A lone arginine stands out among the leucines of a largely hydrophobic patch on our target, an XRE family transcriptional regulator from an Elusimicrobiota bacterium. The binder facing this patch is a nanobody.

Target sequence: MDTLAGQVGKNIRRYRMARRLSQEQLSERVDIHYTFLGHIERGNRLPSLNTLCRLAQALRVPISAFLKGISQTVPHLDP

Starting binder: EVQLVESGGGLVQAGGSLRLSCVASGINSDSWLMAWYRQPPGNERDWVATIIITRLKYADSVKGRFTVSRDNAKNTLYLQMNSLEPEDTATYYCWDAVNRIWGQGTLVTVSS

Modelled complex:
Amino acid sequence: MDTLAGQVGKNIRRYRMARRLSQEQLSERVDIHYTFLGHIERGNRLPSLNTLCRLAQALRVPISAFLKGISQTVPHLDP
Amino acid sequence: EVQLVESGGGLVQAGGSLRLSCVASGINSDSWLMAWYRQPPGNERDWVATIIITRLKYADSVKGRFTVSRDNAKNTLYLQMNSLEPEDTATYYCWDAVNRIWGQGTLVTVSS
């Protein structure tokens, strides 16, 4: 919850659920494996910029929607 | 694959300046979330600064003295360090959060 990757993942999950899409459905639309989307949503991985753009397009939100709340979070980057 | 190599560390007197470089090499250079950390001798690794696409965030202890910049053509992240103090002595590391890669570190020693 308090990491940058966690906040990005939480935002992506929120918009995916608002569109009533499963992880499988969204991942197919953006051409990534659904397990990778799961890792992104849980904050274990960050998408590339290209994947982030594709997610924004598929969910019909600007990229900035995925970055909401990050300005208040000190980056906690687990190695 | 991406590799990060820091350089520019060295010995400097208090009040001085250094510019650190972090050169990224690799096939995919679309990382948008990178950070500088430092590890003082005998201490844990501390956050220094982060770049999020173009947004910059700094630890309170370095605000006004340190500046992050990026040269995308050279795949290089910079840390300009001014008004250095002995407390800034540390090994400085570059972190790429998208590719989950640390650099090897570059040692900065600030003498009184």
């Amino acid at each position: 919850m308090d990491t940058l990757a966690g906040q990005v993942g939480k935002n992506i999950r929120r918009y995916r659920m608002a569109r009533r899409l499963s992880q499988e459905q969204l991942s197919e639309r953006v051409d990534i494996h659904y397990t990778f989307l799961g890792h992104i949503e849980r904050g274990n991985r960050l998408p590339s910029l290209n994947t982030l753009c594709r997610l924004a397009q598929a969910l019909r939100v600007p990229i900035s929607a995925f970055l909401k709340g990050i300005s208040q979070t000190v980056p906690h980057l687990d190695p | 694959e991406v590799q990060l190599v820091e350089s520019g560390g060295g010995l400097v007197q208090a009040g001085g300046s250094l510019r650190l470089s972090c050169v990224a090499s690799g096939i995919n250079s679309d990382s948008w979330l990178m950070a500088w950390y430092r590890q003082p001798p005998g201490n844990e690794r501390d956050w220094v600064a982060t770049i999020i696409i173009t947004r910059l965030k700094y630890a309170d202890s370095v605000k006004g003295r340190f500046t992050v910049s990026r040269d995308n053509a050279k795949n290089t992240l910079y840390l300009q360090m001014n008004s250095l103090e002995p407390e800034d002595t540390a090994t400085y590391y570059c972190w790429d959060a998208v590719n989950r890669i640390w650099g090897q570190g570059t040692l900065v020693t600030v003498s009184s």

Every structure and outcome here comes from computer prediction, and none has been measured.

In the starting model, binder W32 lies against target L46, L49, L52 and L67. Binder R100 sits beside that arginine, target R45, while the binder's Y37, W47, T50 and K57 follow the target stretch from I70 to L77. Each mutant is made from the current lead, initially this design, and all mutations are in the binder.

Problem: In D30->E + I53->A, the original D30 in CDR1 grazes target S48, L49 and N50, and I53 in CDR2 just reaches target L67. How should this mutant rank against the current lead?

Solution: Below it in predicted binding, so the lead stays. E30 brushes target L49, and A53 still skims L67. Lost hydrophobic bulk at position 53 may be responsible, but the two mutations are not separated.

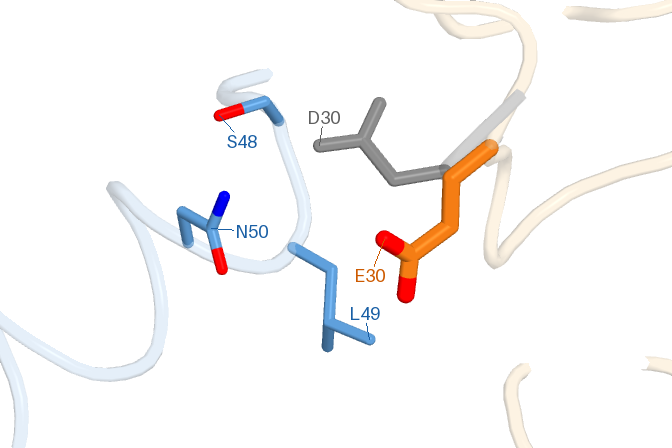
D30->E near target S48, L49 and N50, with the old side chain gray, the new one orange and target residues blue. Throughout, dashed lines are the polar contacts of just the one model drawn; only those that persist from model to model count as bonds in the text.

Problem: V98 in CDR3 rests against target L46. Does V98->D represent an improvement?

Solution: No, it is a large predicted regression and is dropped. The model finds no reliable placement for the binder. A likely reason is that aspartate must give up water to sit against a leucine, which offers its charge nothing in return.

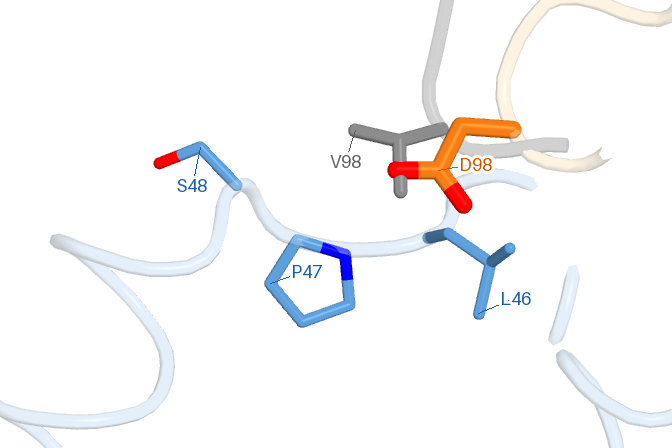
V98->D beside target L46, P47 and S48.

Problem: D30 lightly touches target S48, L49 and N50, and R55 in CDR2 grazes target L67. Does D30->Q + R55->V cost us anything?

Solution: No cost; predicted binding roughly holds, and the lead is unchanged. Q30 brushes target N50, while V55 has no consistent partner. Both positions seem peripheral in this design.

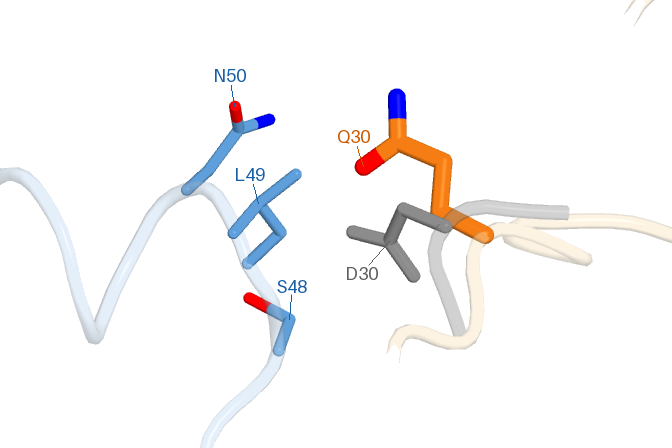
D30->Q with target S48, L49 and N50.

Problem: D30->H changes only that aspartate at the fringe of target S48, L49 and N50. What's the verdict?

Solution: Neutral. Modelled binding is about the same, and D30 stays. Histidine just reaches target L49, so it probably trades one marginal contact for another.

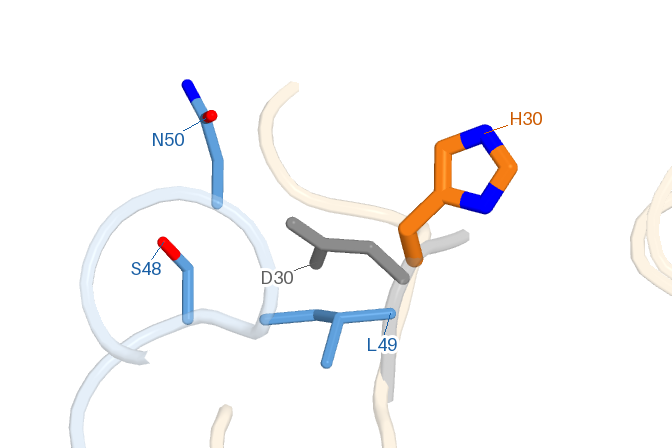
D30->H next to target S48, L49 and N50.

Problem: W32 in CDR1 nestles among target L46, L49, L52 and L67 and hydrogen bonds to the backbone of target P47. Would W32->F outcompete the current lead?

Solution: No, it is predicted to lose and is set aside. F32 contacts target L46, P47, L49 and L52, but lacks the hydrogen bond and the reach to L67. Binder I53 settles against target I63 and L67, while binder R100 leaves target R45. Tryptophan's larger ring and its NH donor probably both matter.

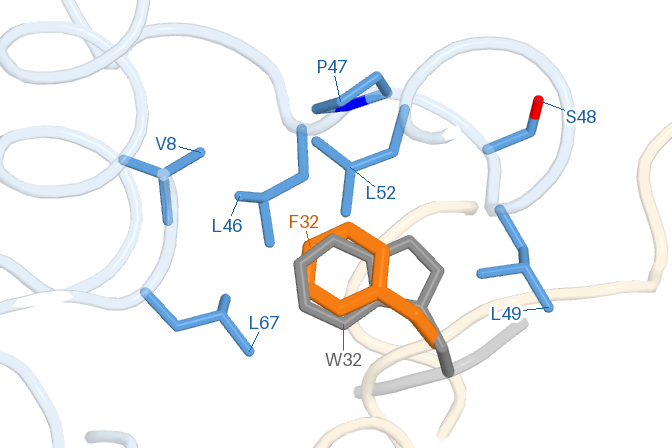
W32->F among target L46, P47, L49, L52 and L67.

Problem: I53 makes only glancing contact with target L67. Where should I53->F rank relative to the current lead?

Solution: Above it in predicted binding, and it becomes the lead. F53 lies against target L49, L52, I63 and L67. Binder W32 adds packing against target P47, though binder K57 loses its packing against target S71. The phenyl ring appears to fill a hydrophobic hollow between helical residues that isoleucine leaves mostly empty.

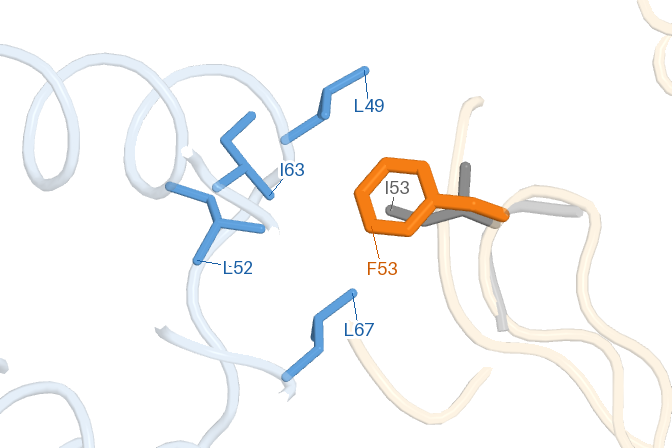
I53->F among target L49, L52, I63 and L67.

Problem: F53 now meets target L49, L52, I63 and L67, while R100 in CDR3 leans on target R45 despite their shared positive charge. Is F53->Y + R100->N an improvement?

Solution: No, the prediction is a large regression, and neither mutation is kept. Y53 retains target L49, I63 and L67 but misses L52, and N100 finds no lasting contact. A hydroxyl may be unwelcome in the oily hollow, and losing arginine's reach may add to the damage.

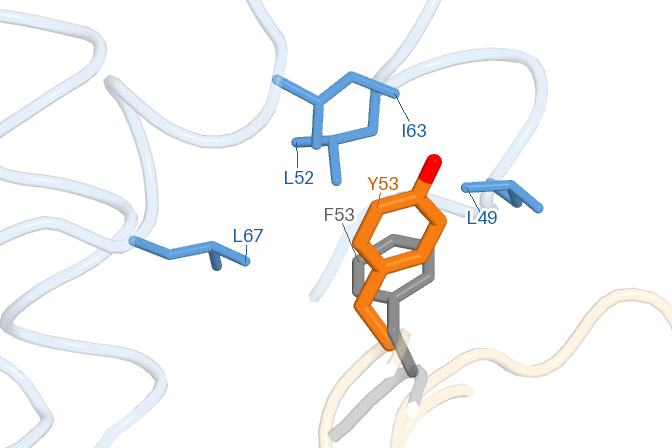
F53->Y with target L49, L52, I63 and L67.

Problem: A97 in CDR3 sits against target L77. Does A97->Q cost any binding?

Solution: No, computed binding holds about level, and the lead keeps A97. Q97 touches target L46 as well as L77. Binder Y37 gains target P79 and binder R100 hydrogen bonds to the backbone of target N44, but binder W32 loses packing against target P47. The added contacts bring no evident net benefit.

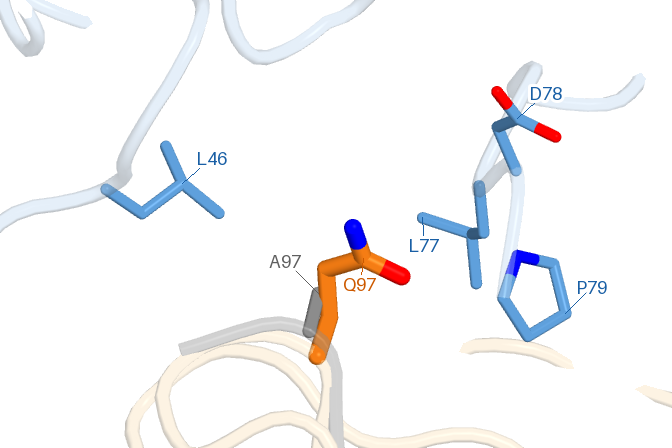
A97->Q near target L46, L77, D78 and P79.

Problem: In the current lead, D30 has no stable target contact, and R100 lies alongside the like charge of target R45. What's the verdict on D30->L + R100->D?

Solution: Unfavourable, with far weaker predicted binding, so the pair is discarded. No dependable binding geometry emerges. An acid facing target R45 looks attractive on paper, but short aspartate may be unable to replace arginine's packing. This pair alone cannot assign the blame.

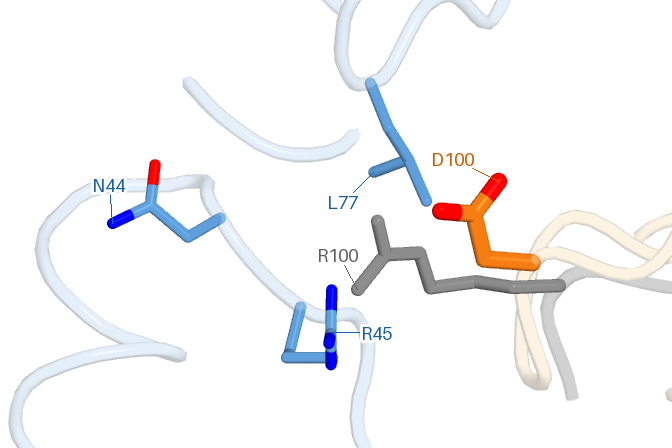
R100->D near target N44, R45 and L77.

Problem: R55 now skims target I70, and V98 rests on target L46. Would R55->S + V98->A outcompete the current lead?

Solution: No, it is expected to lose by a wide margin, and the lead stands. S55 has no regular partner, A98 only brushes target L46 and P47, and binder W32 loses packing against P47. Alanine may be too small to cover the leucine, although the missing arginine could also count.

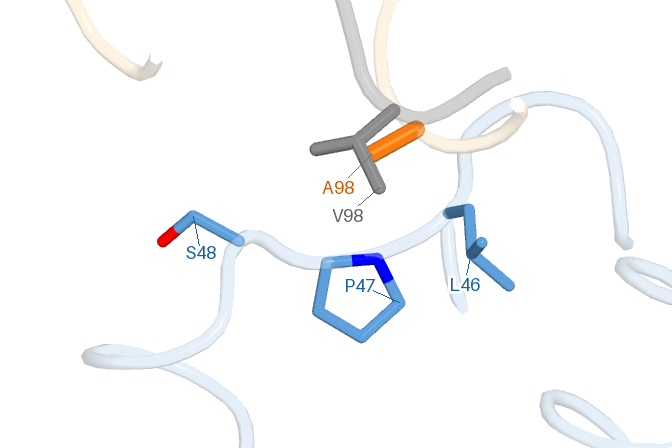
V98->A beside target L46, P47 and S48.

Problem: I52 in CDR2 contacts target L4 and I70. How should I52->D rank against the current lead?

Solution: Far below it in predicted binding, so I52 stays. The mutant cannot be placed on the target with confidence. As with aspartate at position 98, the likely trouble is a charge pressed against hydrocarbon side chains.

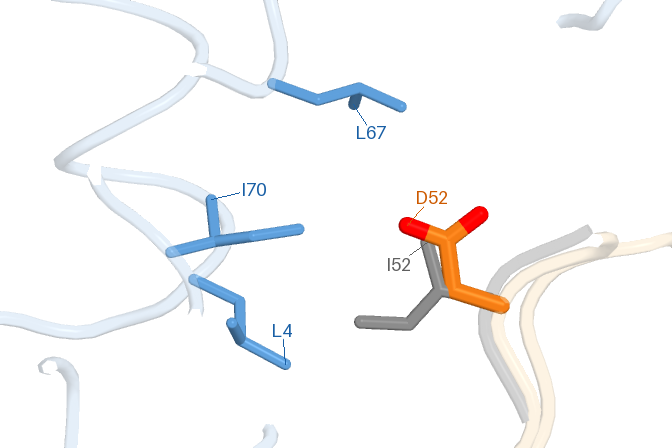
I52->D laid onto the earlier design's pose, with target L4, L67 and I70.

Problem: A35 in CDR1 lies against target L77, while R55 just reaches target I70. Does A35->D + R55->K improve on the current lead?

Solution: No, modelled binding regresses sharply, and both mutations are dropped. The arrangement of the complex is uncertain. Since lysine preserves the charge at position 55, suspicion falls more on the acid beside target L77, though neither change is tested alone.

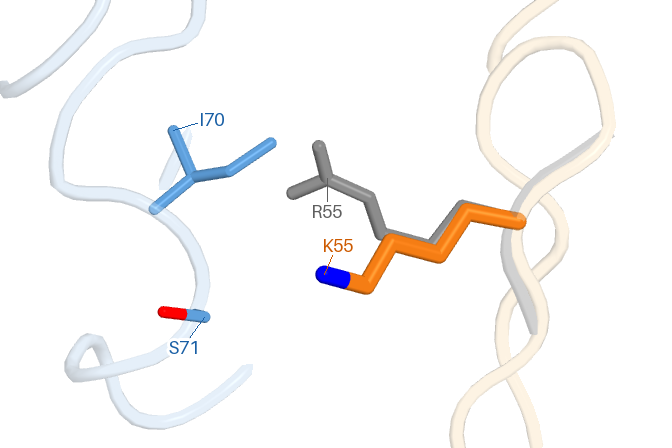
R55->K laid onto the earlier design's pose, with target I70 and S71.

Problem: L33 in CDR1 touches target L4, L46 and L77. Does L33->V cost us anything?

Solution: No, it gains predicted binding and joins F53 in the lead. V33 keeps target L4 and L46 while giving up L77, and neighbouring binder W32 picks up target L67. The smaller side chain may let the tryptophan seat more snugly.

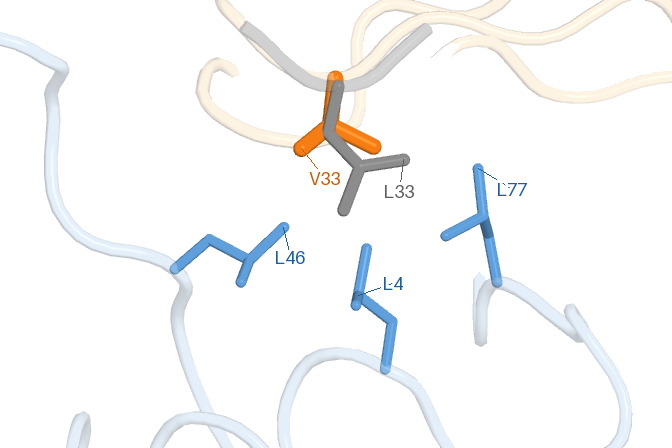
L33->V among target L4, L46 and L77.

Problem: Neither D30 in CDR1 nor T54 in CDR2 holds a steady contact with the target. What's the verdict on D30->L + T54->D?

Solution: Favourable: predicted binding improves, and both mutations enter the lead. Neither new residue engages the target consistently. Elsewhere, binder R55 settles on target I70, binder W95 meets target D78, and binder K57 gains a hydrogen bond to target T73 while leaving P75. The effect may be indirect, through loop shape, and cannot be credited to either mutation. Tolerance of L30 here suggests that R100->D was the problem in the earlier pairing.

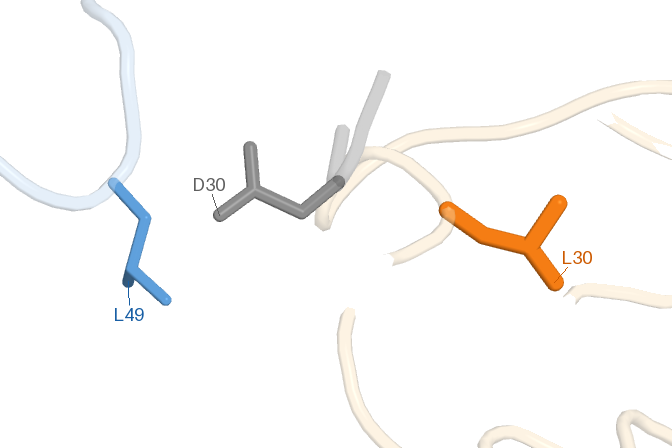
D30->L with target L49.

Problem: F53 is surrounded by target L49, L52, I63 and L67, and V98 now rests on target S48. Would F53->W + V98->L outcompete the current lead?

Solution: No, it is predicted to lose heavily and is not kept. W53 holds target L49, I63 and L67 but misses L52, and L98 meets target L46. Binder I52 trades target I70 for L67, and binder V33 loses target L46. Binder K57 gains target Q72 but loses its backbone hydrogen bond to I70. Extra bulk at either position or both plausibly shifts the whole fit.

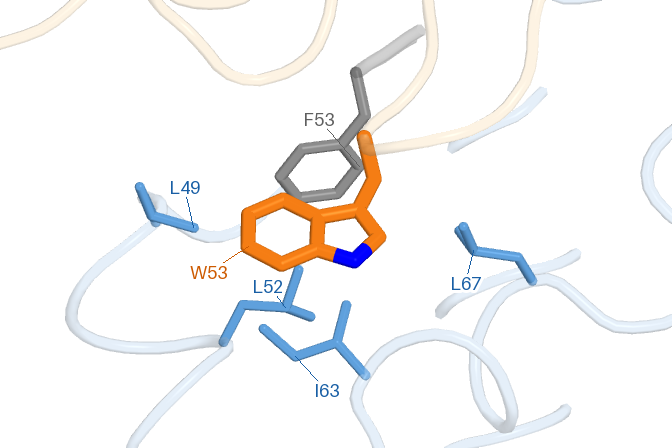
F53->W among target L49, L52, I63 and L67.

Problem: W32 contacts target L46, P47, L49, L52 and L67 and hydrogen bonds to the P47 backbone, whereas T50 in CDR2 now has no firm partner. Where should W32->F + T50->W rank?

Solution: Far below the current lead in computed binding, so the lead remains. F32 touches only target S48, L49 and L52. W50 lies on target P75 and hydrogen bonds to its backbone. Binder V33 loses target L4, and binder K57 exchanges hydrogen bonds to target I70 and T73 for one to the S71 backbone. W50 apparently cannot offset the loss of W32 and may itself disturb the fit.

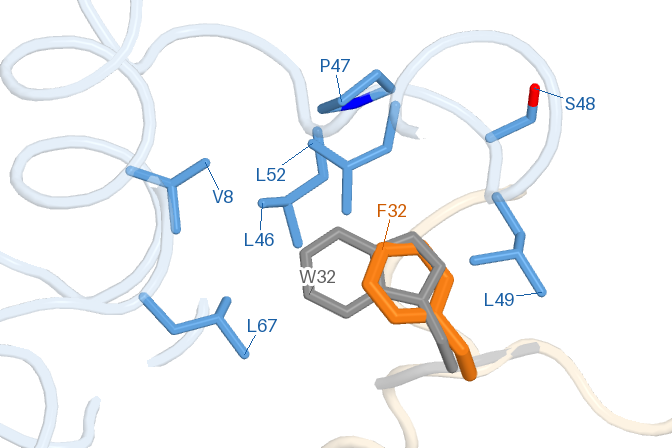
W32->F with target L46, P47, S48, L49, L52 and L67.

Problem: R100 still leans on target R45 and now also forms a salt bridge with target D78. Does R100->N represent an improvement?

Solution: No, it is a predicted regression, and R100 stays. N100 merely grazes target P79, binder W95 loses target D78, and binder V98 loses target S48. Arginine's packing and salt bridge seem to outweigh any repulsion from target R45.

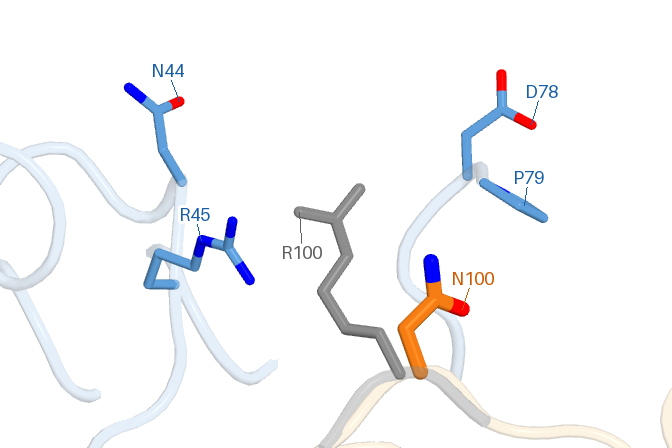
R100->N near target N44, R45, D78 and P79.

The best design overall carries D30->L + L33->V + I53->F + T54->D. It is predicted to bind far better than the start, and its interface is modelled with confidence.

Final binder: EVQLVESGGGLVQAGGSLRLSCVASGINSLSWVMAWYRQPPGNERDWVATIIFDRLKYADSVKGRFTVSRDNAKNTLYLQMNSLEPEDTATYYCWDAVNRIWGQGTLVTVSS

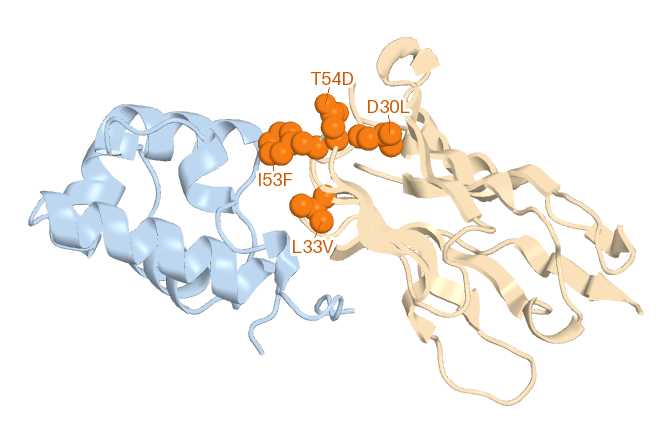
The final complex, with the target pale blue, the binder pale orange and side chains that differ from the start as orange spheres.

For this target, the predictions favour a closely fitted aromatic core. Tryptophan at binder position 32 covers the target's leucines and hydrogen bonds to its P47 backbone, while phenylalanine at 53 fits among target L49, L52, I63 and L67. Around them, they favour modest, branched hydrophobic side chains: valine at 33, isoleucine at 52 and valine at 98.

At the rim, the favoured design uses long basic residues, with binder K57 hydrogen bonding to target I70 and T73 and binder R100 reaching target R45 and D78. Binder Y37, W47 and W95 supply aromatic cover for the target loop from P75 to D78. Binder position 30 appears permissive.

The predictions argue against acids facing the hydrophobic patch, as at binder positions 52 and 98 and probably 35, and against shrinking W32 or shortening R100. Tyrosine or tryptophan at 53 and alanine or leucine at 98 also look unpromising, though each is seen only alongside another mutation.